The target is an archaeal type II toxin-antitoxin system toxin of the RelE/ParE family, or possibly one domain of it.

Target sequence: MPYEIIIPEKIQRIIDKKCDNHLKKRLYTKLLKLENAPQSYAKPLRVPLAGIWEIYFEKRWRVLFEINENEKMIIIVGFKHKDEMA

Starting antibody Fv (H: and L: mark its heavy and light chains, each numbered sequentially; unprefixed residues are the target's): VH: QVQLQESGPGLVKPSETLSLTCTVSGGSIRNKTFSWVRQPPGKGLEWIGYISYNGNTNYNPSLKSRLTISVDMSKSQFSLTLSSATAADTAVYYCARSPFNSVLNILDYWGQGTLVTVSS VL: DIVMTQSPLSLPVTPGEPASISCRSSQSLLDSDGDSDLAWYLQKPGQSPQLLIYLASERYSGVPDRFSGSGSGTDFTLKISRVEAEDVGVYYCMQSLQSPITFGQGTRLEIK

In silico complex, binder last:
């Protein structure tokens, strides 16, 4: 059963600011691939960010998300350029 | 689980208005686009139009003069009206969802469909 | 309007054998990103359509890997590597490059 991708408004505004329509289309296509098996395509982050997963996007972007297994949801919690990661 | 359910009268008299509602449950309608598609009995699929969650519409030109699609975000519903109905409007009507607004125009979830018959 | 033409319109298949369905568009479906805005749907008997393939070749979540799509521009193919009884139904291609969104006339796949 596929997961539903949830993009909170705060994250959607960041995506809209940083991505043109071409990059958004590529991002959304990649997000659709997560819906079937998110752990197959993502890496868990280490403590203290336990429970957060990431995928790489266009080499230098990172998409951060949480997985809610009970509700079958993938909640996008970050969209960052790798230079913005500490 | 996201579910779409069509509802409305199954029988419509010629010249009257065909009205249907699609109710979305088990998920958010934000950042989605919702389409109506119809299928005359034994025939193929015809796209009617879509509406984005923020109210932007796109209508099939062949139906545009008779067609209104609207959204009620508080009820997670979107509606179809088609005025001046004729027998040619007899079809199973489906509502369907696009997951990322109009950026990817794919229909990933469909309702079960409802038959509307236009007859005297 | 972009006209979508499918062939064959009827496709009897022996279980376990491959199947191939063609879809041709009256205009190129290449968008400004270089993707072909072409999707495939299956309508099983008595059911609503379900998405199989998008952007000509991308398999939707949960769709078995025996389904694959190929092609670009105007010529597209859906392949089933080994047909199963549950694959029976009508297959539609759909273009979403421009309004109105249009479907092919359908290909009925049946077990012989």
């Amino acid at each position: 059963m596929p997961y539903e991708i949830i993009i909170p408004e705060k994250i959607q505004r960041i995506i809209d600011k940083k991505c043109d329509n071409h990059l958004k289309k590529r991002l959304y296509t990649k997000l659709l691939k997560l819906e079937n098996a998110p752990q197959s395509y993502a890496k868990p982050l280490r403590v203290p960010l336990a429970g957060i997963w990431e995928i790489y996007f266009e080499k230098r972007w990172r998409v951060l998300f949480e997985i809610n297994e009970n509700e079958k949801m993938i909640i996008i919690v970050g969209f960052k350029h790798k230079d913005e990661m500490a | 689980q996201v579910q779409l359910q069509e509802s409305g009268p199954g029988l419509v008299k010629p010249s009257e208005t065909l009205s249907l509602t699609c109710t979305v449950s088990g998920g958010s309608i934000r950042n989605k686009t919702f389409s109506w598609v119809r299928q005359p009995p034994g025939k193929g699929l015809e796209w009617i139009g879509y509406i984005s969650y923020n109210g932007n519409t796109n209508y099939n030109p062949s139906l545009k003069s008779r067609l209104t699609i609207s959204v009620d975000m508080s009820k997670s519903q979107f509606s179809l009206t088609l005025s001046s109905a004729t027998a040619a409007d007899t079809a199973v009507y489906y509502c369907a969802r696009s997951p990322f607004n109009s950026v990817l125009n794919i229909l990933d979830y469909w309702g079960q469909g409802t038959l509307v018959t236009v007859s005297s | 309007d972009i006209v979508m033409t499918q062939s064959p319109l009827s496709l009897p298949v022996t279980p376990g054998e491959p199947a191939s369905i063609s879809c041709r568009s009256s205009q190129s479906l290449l968008d400004s990103d270089g993707d072909s805005d072409l999707a495939w749907y299956l309508q099983k008997p008595g059911q609503s359509p379900q998405l199989l393939i998008y952007l000509a070749s991308e398999r939707y979540s949960g769709v078995p890997d025996r389904f694959s799509g190929s092609g670009s521009g105007t010529d597209f193919t859906l392949k089933i590597s080994r047909v199963e009884a549950e694959d029976v139904g009508v297959y539609y291609c759909m273009q979403s490059l421009q309004s109105p969104i249009t479907f092919g006339q359908g290909t009925r796949l049946e077990i012989k």

All structures and binding effects here are computed predictions, not measurements.

## Variant 1: H:Phe100 to Val

H:Phe100, in CDR-H3, packs against Tyr28, Leu31 and Leu32 on a target helix. With Val in its place, predicted binding is about the same, and the starting design is kept. Val reaches only Tyr28, and H:Val103 loses its own contact with that ring. The contacts do not explain why this loss of packing is tolerated.

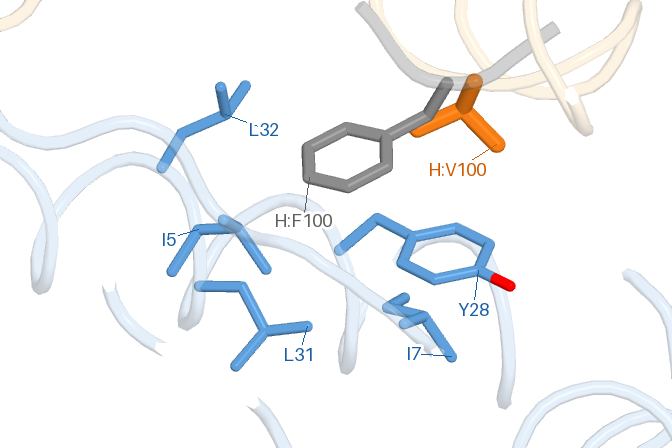
H:Phe100 to Val beside Tyr28, Leu31 and Leu32, with the old side chain gray, the new one orange and target residues blue. These views use one predicted model apiece and draw its polar contacts as dashes; the text follows the consensus of the predictions, so the two can differ.

## Variant 2: H:Asn101 to Asp

The neighboring H:Asn101 has no steady contact with the target. Mutating it to Asp is predicted to stabilize the complex, and this becomes the best design so far. Asp forms a salt bridge with Lys24, and both hydrogen-bonds to and packs against Tyr28. Elsewhere, H:Lys32 gains a hydrogen bond to the Ile5 backbone. Adding a charge without changing size probably suits the Lys24 and Tyr28 pair well enough to outweigh repulsion from nearby Asp16.

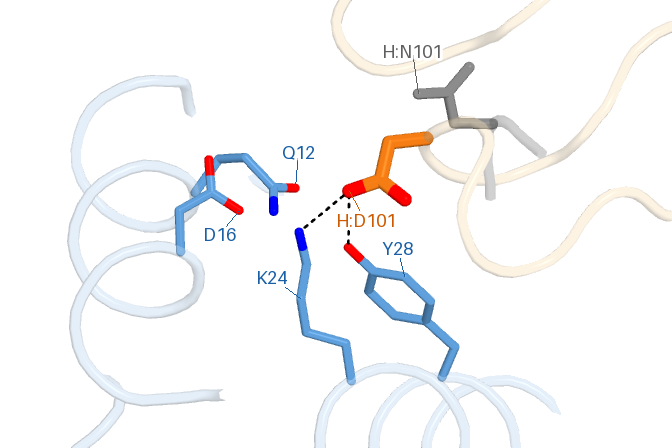
H:Asn101 to Asp, shown with Gln12, Asp16, Lys24 and Tyr28.

## Variant 3: H:Phe100 to Val, with H:Asp101 present

H:Phe100, which now touches Ile5 and Ile7 as well as Tyr28, Leu31 and Leu32, is again mutated to Val. This time the variant is a poorer predicted binder, and Phe stays. Val retains only Tyr28, while the bonds from H:Lys32 to Ile5 and H:Arg97 to Glu4 disappear. The ring seems to matter more once it bridges the target's strand and helix, so a mutation tolerated in one background can be costly in another.

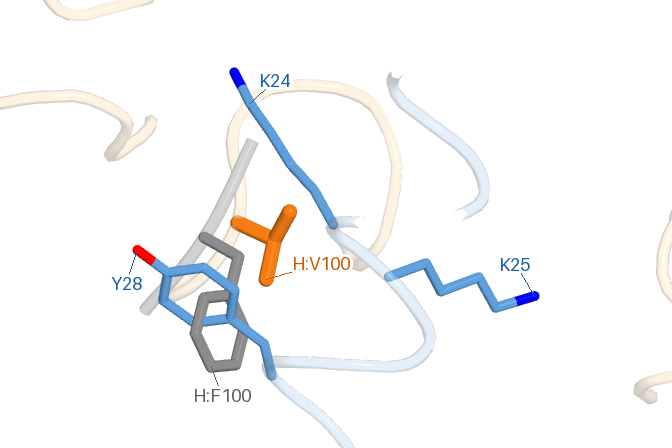
H:Phe100 to Val near Lys24, Lys25 and Tyr28, with the old binder laid onto the new pose.

## Variant 4: H:Asp101 to Trp

Trp replaces H:Asp101, the partner of Lys24 and Tyr28. The mutation is computed to be unfavorable and is dropped. Trp finds no stable contact, and H:Phe100 loses Ile7. A bulky, neutral ring apparently offers nothing to replace the carboxylate's interactions.

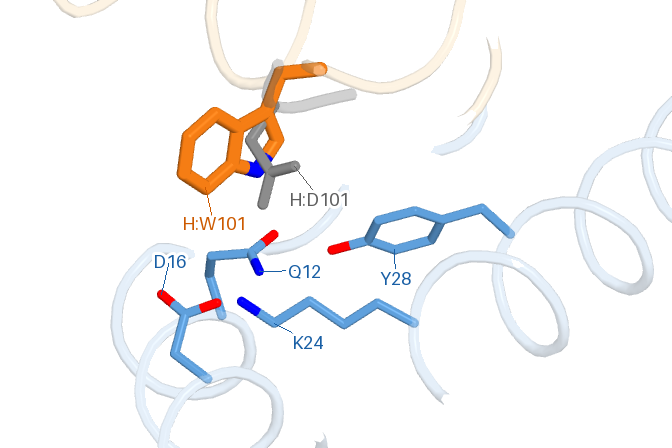
H:Asp101 to Trp, shown with Gln12, Asp16, Lys24 and Tyr28.

## Variant 5: L:Asp37 to Leu and L:Ser61 to Arg

L:Asp37 in CDR-L1 forms a salt bridge with Lys25, and L:Ser61 in CDR-L2 hydrogen-bonds to Asn36. Changing them to Leu and Arg leaves predicted binding essentially unchanged, and neither is adopted here. Leu only grazes Lys25, but L:Asp33 and L:Asp35 take up salt bridges with it. Arg lies against Pro2, Glu35 and Asn36 and pairs with the Glu35 charge. The acidic residues of CDR-L1 may be able to cover for one another.

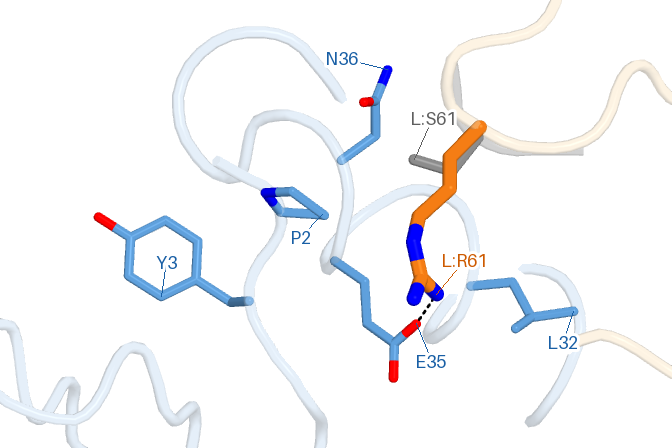
L:Ser61 to Arg, shown with Pro2, Leu32, Glu35 and Asn36.

## Variant 6: L:Tyr54 to Gln

The framework residue L:Tyr54 rests on Leu32. Gln at this position is computed to be roughly neutral, so Tyr remains. Gln also packs on Leu32, suggesting that this contact does not require an aromatic ring.

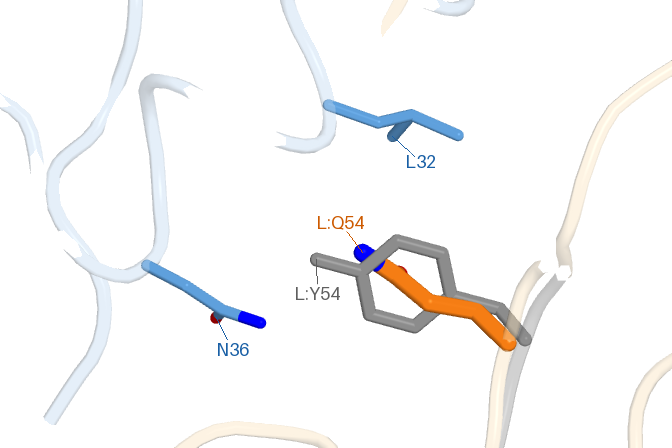
L:Tyr54 to Gln near Leu32 and Asn36, with the old binder laid onto the new pose.

## Variant 7: L:Glu58 to Tyr

L:Glu58 in CDR-L2 makes a salt bridge with Lys33. The Tyr variant is neither a better nor a poorer predicted binder and is not kept. Tyr hydrogen-bonds to Lys33 and packs along it, which plausibly compensates for the lost charge pair.

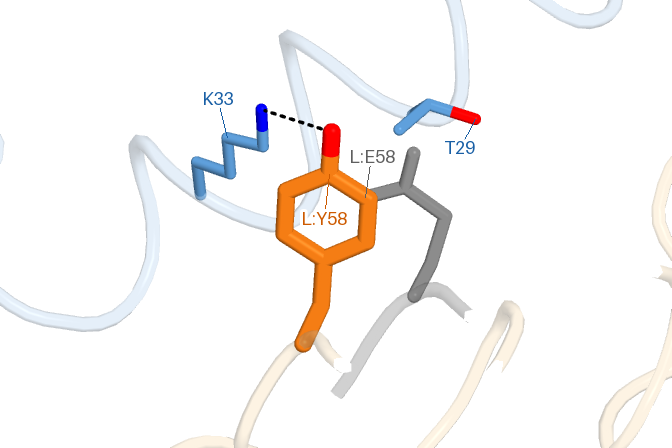
L:Glu58 to Tyr, shown with Thr29 and Lys33.

## Variant 8: H:Leu104 to Val

H:Leu104 in CDR-H3 packs against Tyr28. Shortening it to Val has little effect on the predicted stability of the complex, and Leu is retained. The pose shifts, however: Val makes a backbone hydrogen bond with Lys25, H:Asn105 reaches Leu32, and the heavy-chain bonds to Glu4 and Ile5 are lost. The tie may reflect a different arrangement rather than indifference to this side chain.

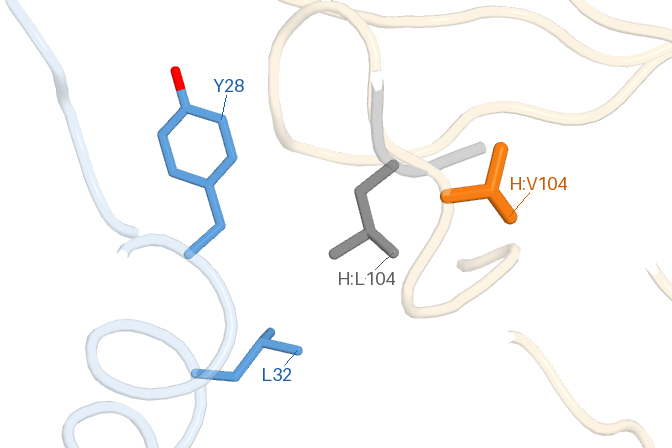
H:Leu104 to Val, shown with Tyr28 and Leu32.

## Variant 9: CDR-H1 and CDR-L2

This variant combines H:Gly27 to Phe, H:Lys32 to Tyr, L:Glu58 to Ser and L:Ser61 to Tyr. The glycine has no regular contact, while the others bond to the Ile5 backbone, Lys33 and Asn36, respectively. Together the mutations are predicted to destabilize the complex severely, and all are discarded. No reliable pose emerges, so there are no new contacts to interpret. Added bulk and lost polar bonds may both contribute, but no single mutation can be blamed.

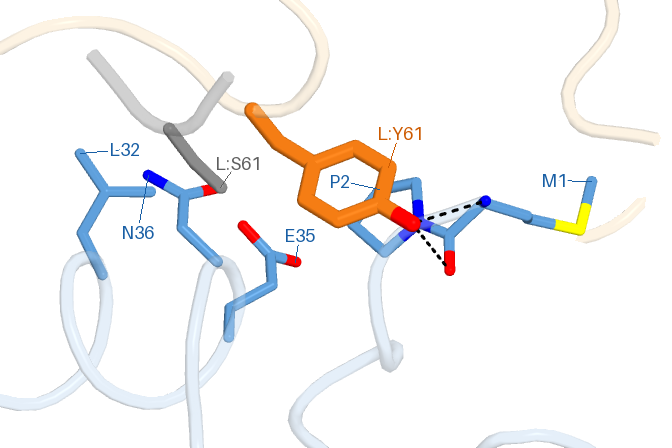
L:Ser61 to Tyr, shown with Met1, Pro2, Leu32, Glu35 and Asn36.

## Variant 10: H:Ser52 to Asp and H:Asn54 to Arg

Neither H:Ser52 nor H:Asn54, both in CDR-H2, steadily touches the target. With Asp and Arg there, the variant is a much better predicted binder and becomes the best design so far. H:Arg54 forms a salt bridge with Asp16, while H:Asp52 stays out of contact. A long, positive side chain reaching the acidic face of this helix is a plausible explanation, although the pair is not separated and Asp could help indirectly.

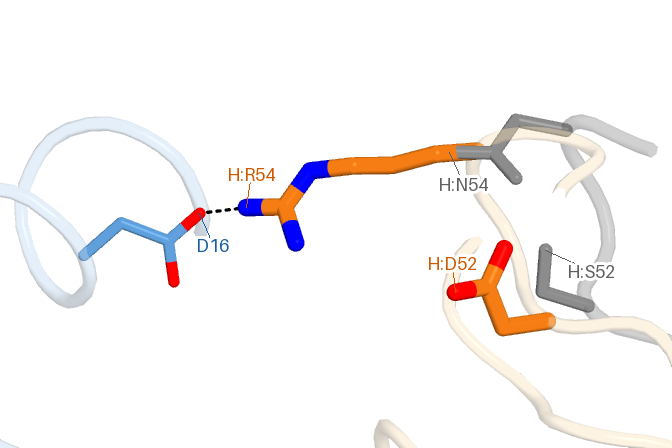
H:Ser52 to Asp and H:Asn54 to Arg, shown with Asp16.

## Variant 11: H:Arg30 to Ser and L:Asp33 to Asn

H:Arg30 in CDR-H1 has no lasting contact at this stage, and L:Asp33 packs on His22. Replacing them with Ser and Asn makes no clear difference to predicted binding, and both are left behind. Ser also makes no contact. Asn hydrogen-bonds to the His22 side chain and backbone and touches Arg26, so a neutral polar group appears workable here.

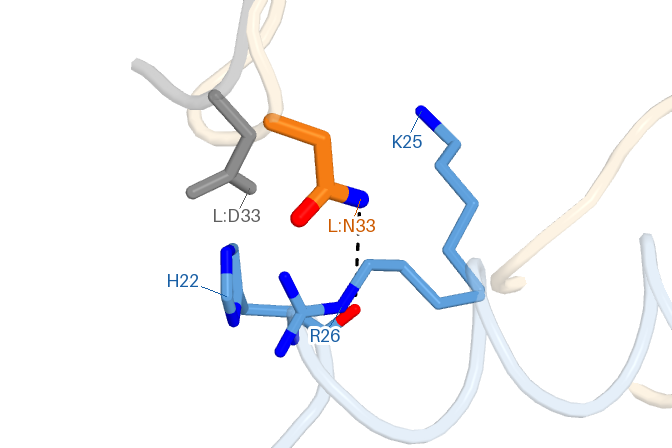
L:Asp33 to Asn near His22, Lys25 and Arg26, with the old binder laid onto the new pose.

## Variant 12: CDR-H2, CDR-H3 and CDR-L1

The mutations are H:Arg54 to Asp, H:Asp101 to Asn, L:Asp33 to Asn and L:Asp35 to Asn. The old heavy-chain residues pair with Asp16 and Lys24, respectively; L:Asp33 packs on His22, and L:Asp35 brushes His22 and Lys25. The combination is computed to be unfavorable and is set aside. H:Asp54 and L:Asn35 have no steady partners, H:Asn101 only skims Lys24 and Tyr28, and L:Asn33 bonds to His22 and Arg26. Losing the heavy-chain salt bridges is the likeliest cause, in line with variants 2 and 10.

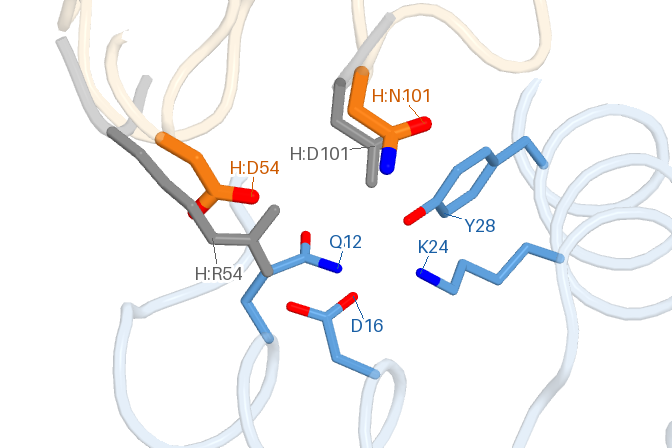
H:Asp101 to Asn and H:Arg54 to Asp, shown with Gln12, Asp16, Lys24 and Tyr28.

## Variant 13: CDR-H1, CDR-H3 and CDR-L1

H:Arg30 to Met and H:Asn105 to Leu alter residues with no steady contact, while L:Asp31 to Glu and L:Asp37 to Leu alter salt-bridge partners of Lys25. The set is predicted to stabilize the complex, and it is carried forward as the best design so far. Met packs on Pro8, Glu keeps the Lys25 salt bridge, L:Leu37 packs against that lysine, and H:Leu105 remains out of contact. H:Tyr53 and H:Arg54 now engage Glu9. Extra nonpolar packing and the CDR-H2 contacts may both help, but the gain belongs to the whole set.

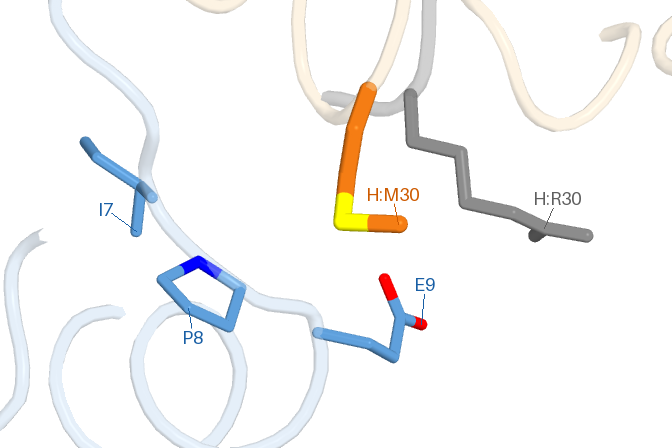
H:Arg30 to Met, shown with Ile7, Pro8 and Glu9.

## Variant 14: H:Asp101 to Glu

H:Asp101, still bonded to Lys24 and Tyr28, is lengthened to Glu. The result is a poorer predicted binder, so Asp stays. Glu keeps both bonds, remains close to Asp16 and adds a hydrogen bond to Gln12, while H:Met30 loses Pro8. These contacts do not clearly explain the decline; the longer, more flexible side chain may fit less comfortably.

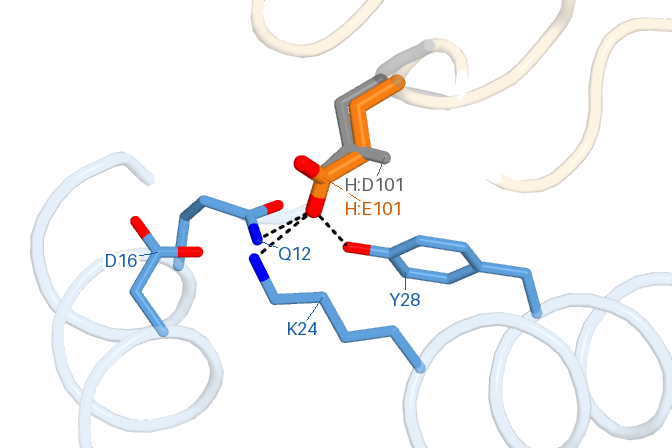
H:Asp101 to Glu, shown with Gln12, Asp16, Lys24 and Tyr28.

## Variant 15: H:Arg54 to Lys

H:Arg54 now forms its salt bridge with Glu9. Lys is computed to serve about equally well, and Arg is retained. Lys makes the same salt bridge, which suggests that positive charge and reach matter more than the guanidinium group itself.

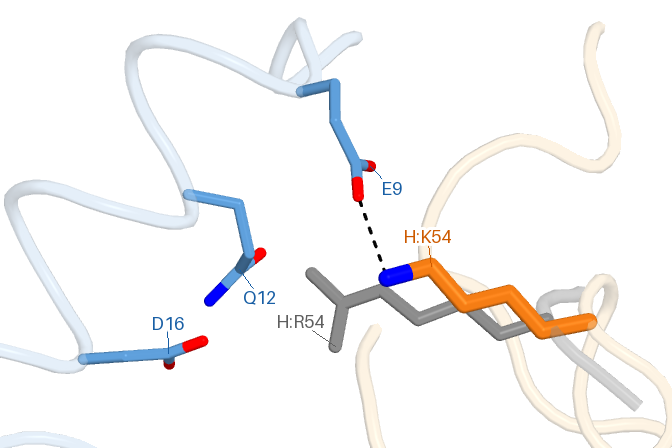
H:Arg54 to Lys, shown with Glu9, Gln12 and Asp16.

## The resulting design

The best design overall is variant 13, which includes the mutations of variants 2 and 10. It is a far better predicted binder than the start, and its interface is modelled with confidence.

Final sequence: VH: QVQLQESGPGLVKPSETLSLTCTVSGGSIMNKTFSWVRQPPGKGLEWIGYIDYRGNTNYNPSLKSRLTISVDMSKSQFSLTLSSATAADTAVYYCARSPFDSVLLILDYWGQGTLVTVSS VL: DIVMTQSPLSLPVTPGEPASISCRSSQSLLESDGDSLLAWYLQKPGQSPQLLIYLASERYSGVPDRFSGSGSGTDFTLKISRVEAEDVGVYYCMQSLQSPITFGQGTRLEIK

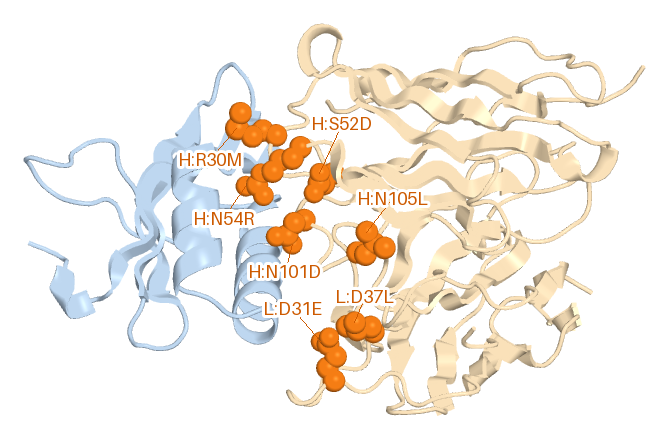
The final complex, with the target pale blue, the binder pale orange and side chains that differ from the start as orange spheres.

## What this target wants

The predictions favor a hydrophobic center with well-placed charges around it. In CDR-H3, that means a large nonpolar side chain, Phe at H:100, spanning Ile5, Ile7, Tyr28, Leu31 and Leu32. Beside it, a short acid at H:101 pairs with Lys24 and Tyr28; Asp is preferred to Asn, Glu and Trp. At H:54, a long basic residue, Arg or Lys, suits the acidic surface formed by Glu9 and Asp16.

The final model also has H:Lys32 and H:Arg97 at Glu4, H:Met30 on Pro8, and acidic CDR-L1 residues with L:Leu37 around Lys25, although their individual contributions are not isolated. The light chain looks more permissive, with L:54 accepting Gln and L:58 accepting Tyr, but the new contacts there bring no predicted gain.

The predictions argue against shrinking H:Phe100 once H:Asp101 is present, and against enlarging or neutralizing H:Asp101. Less certainly, because these changes come in groups, they disfavor an acid at H:54 and adding several aromatics to CDR-H1 and CDR-L2 while removing their polar contacts.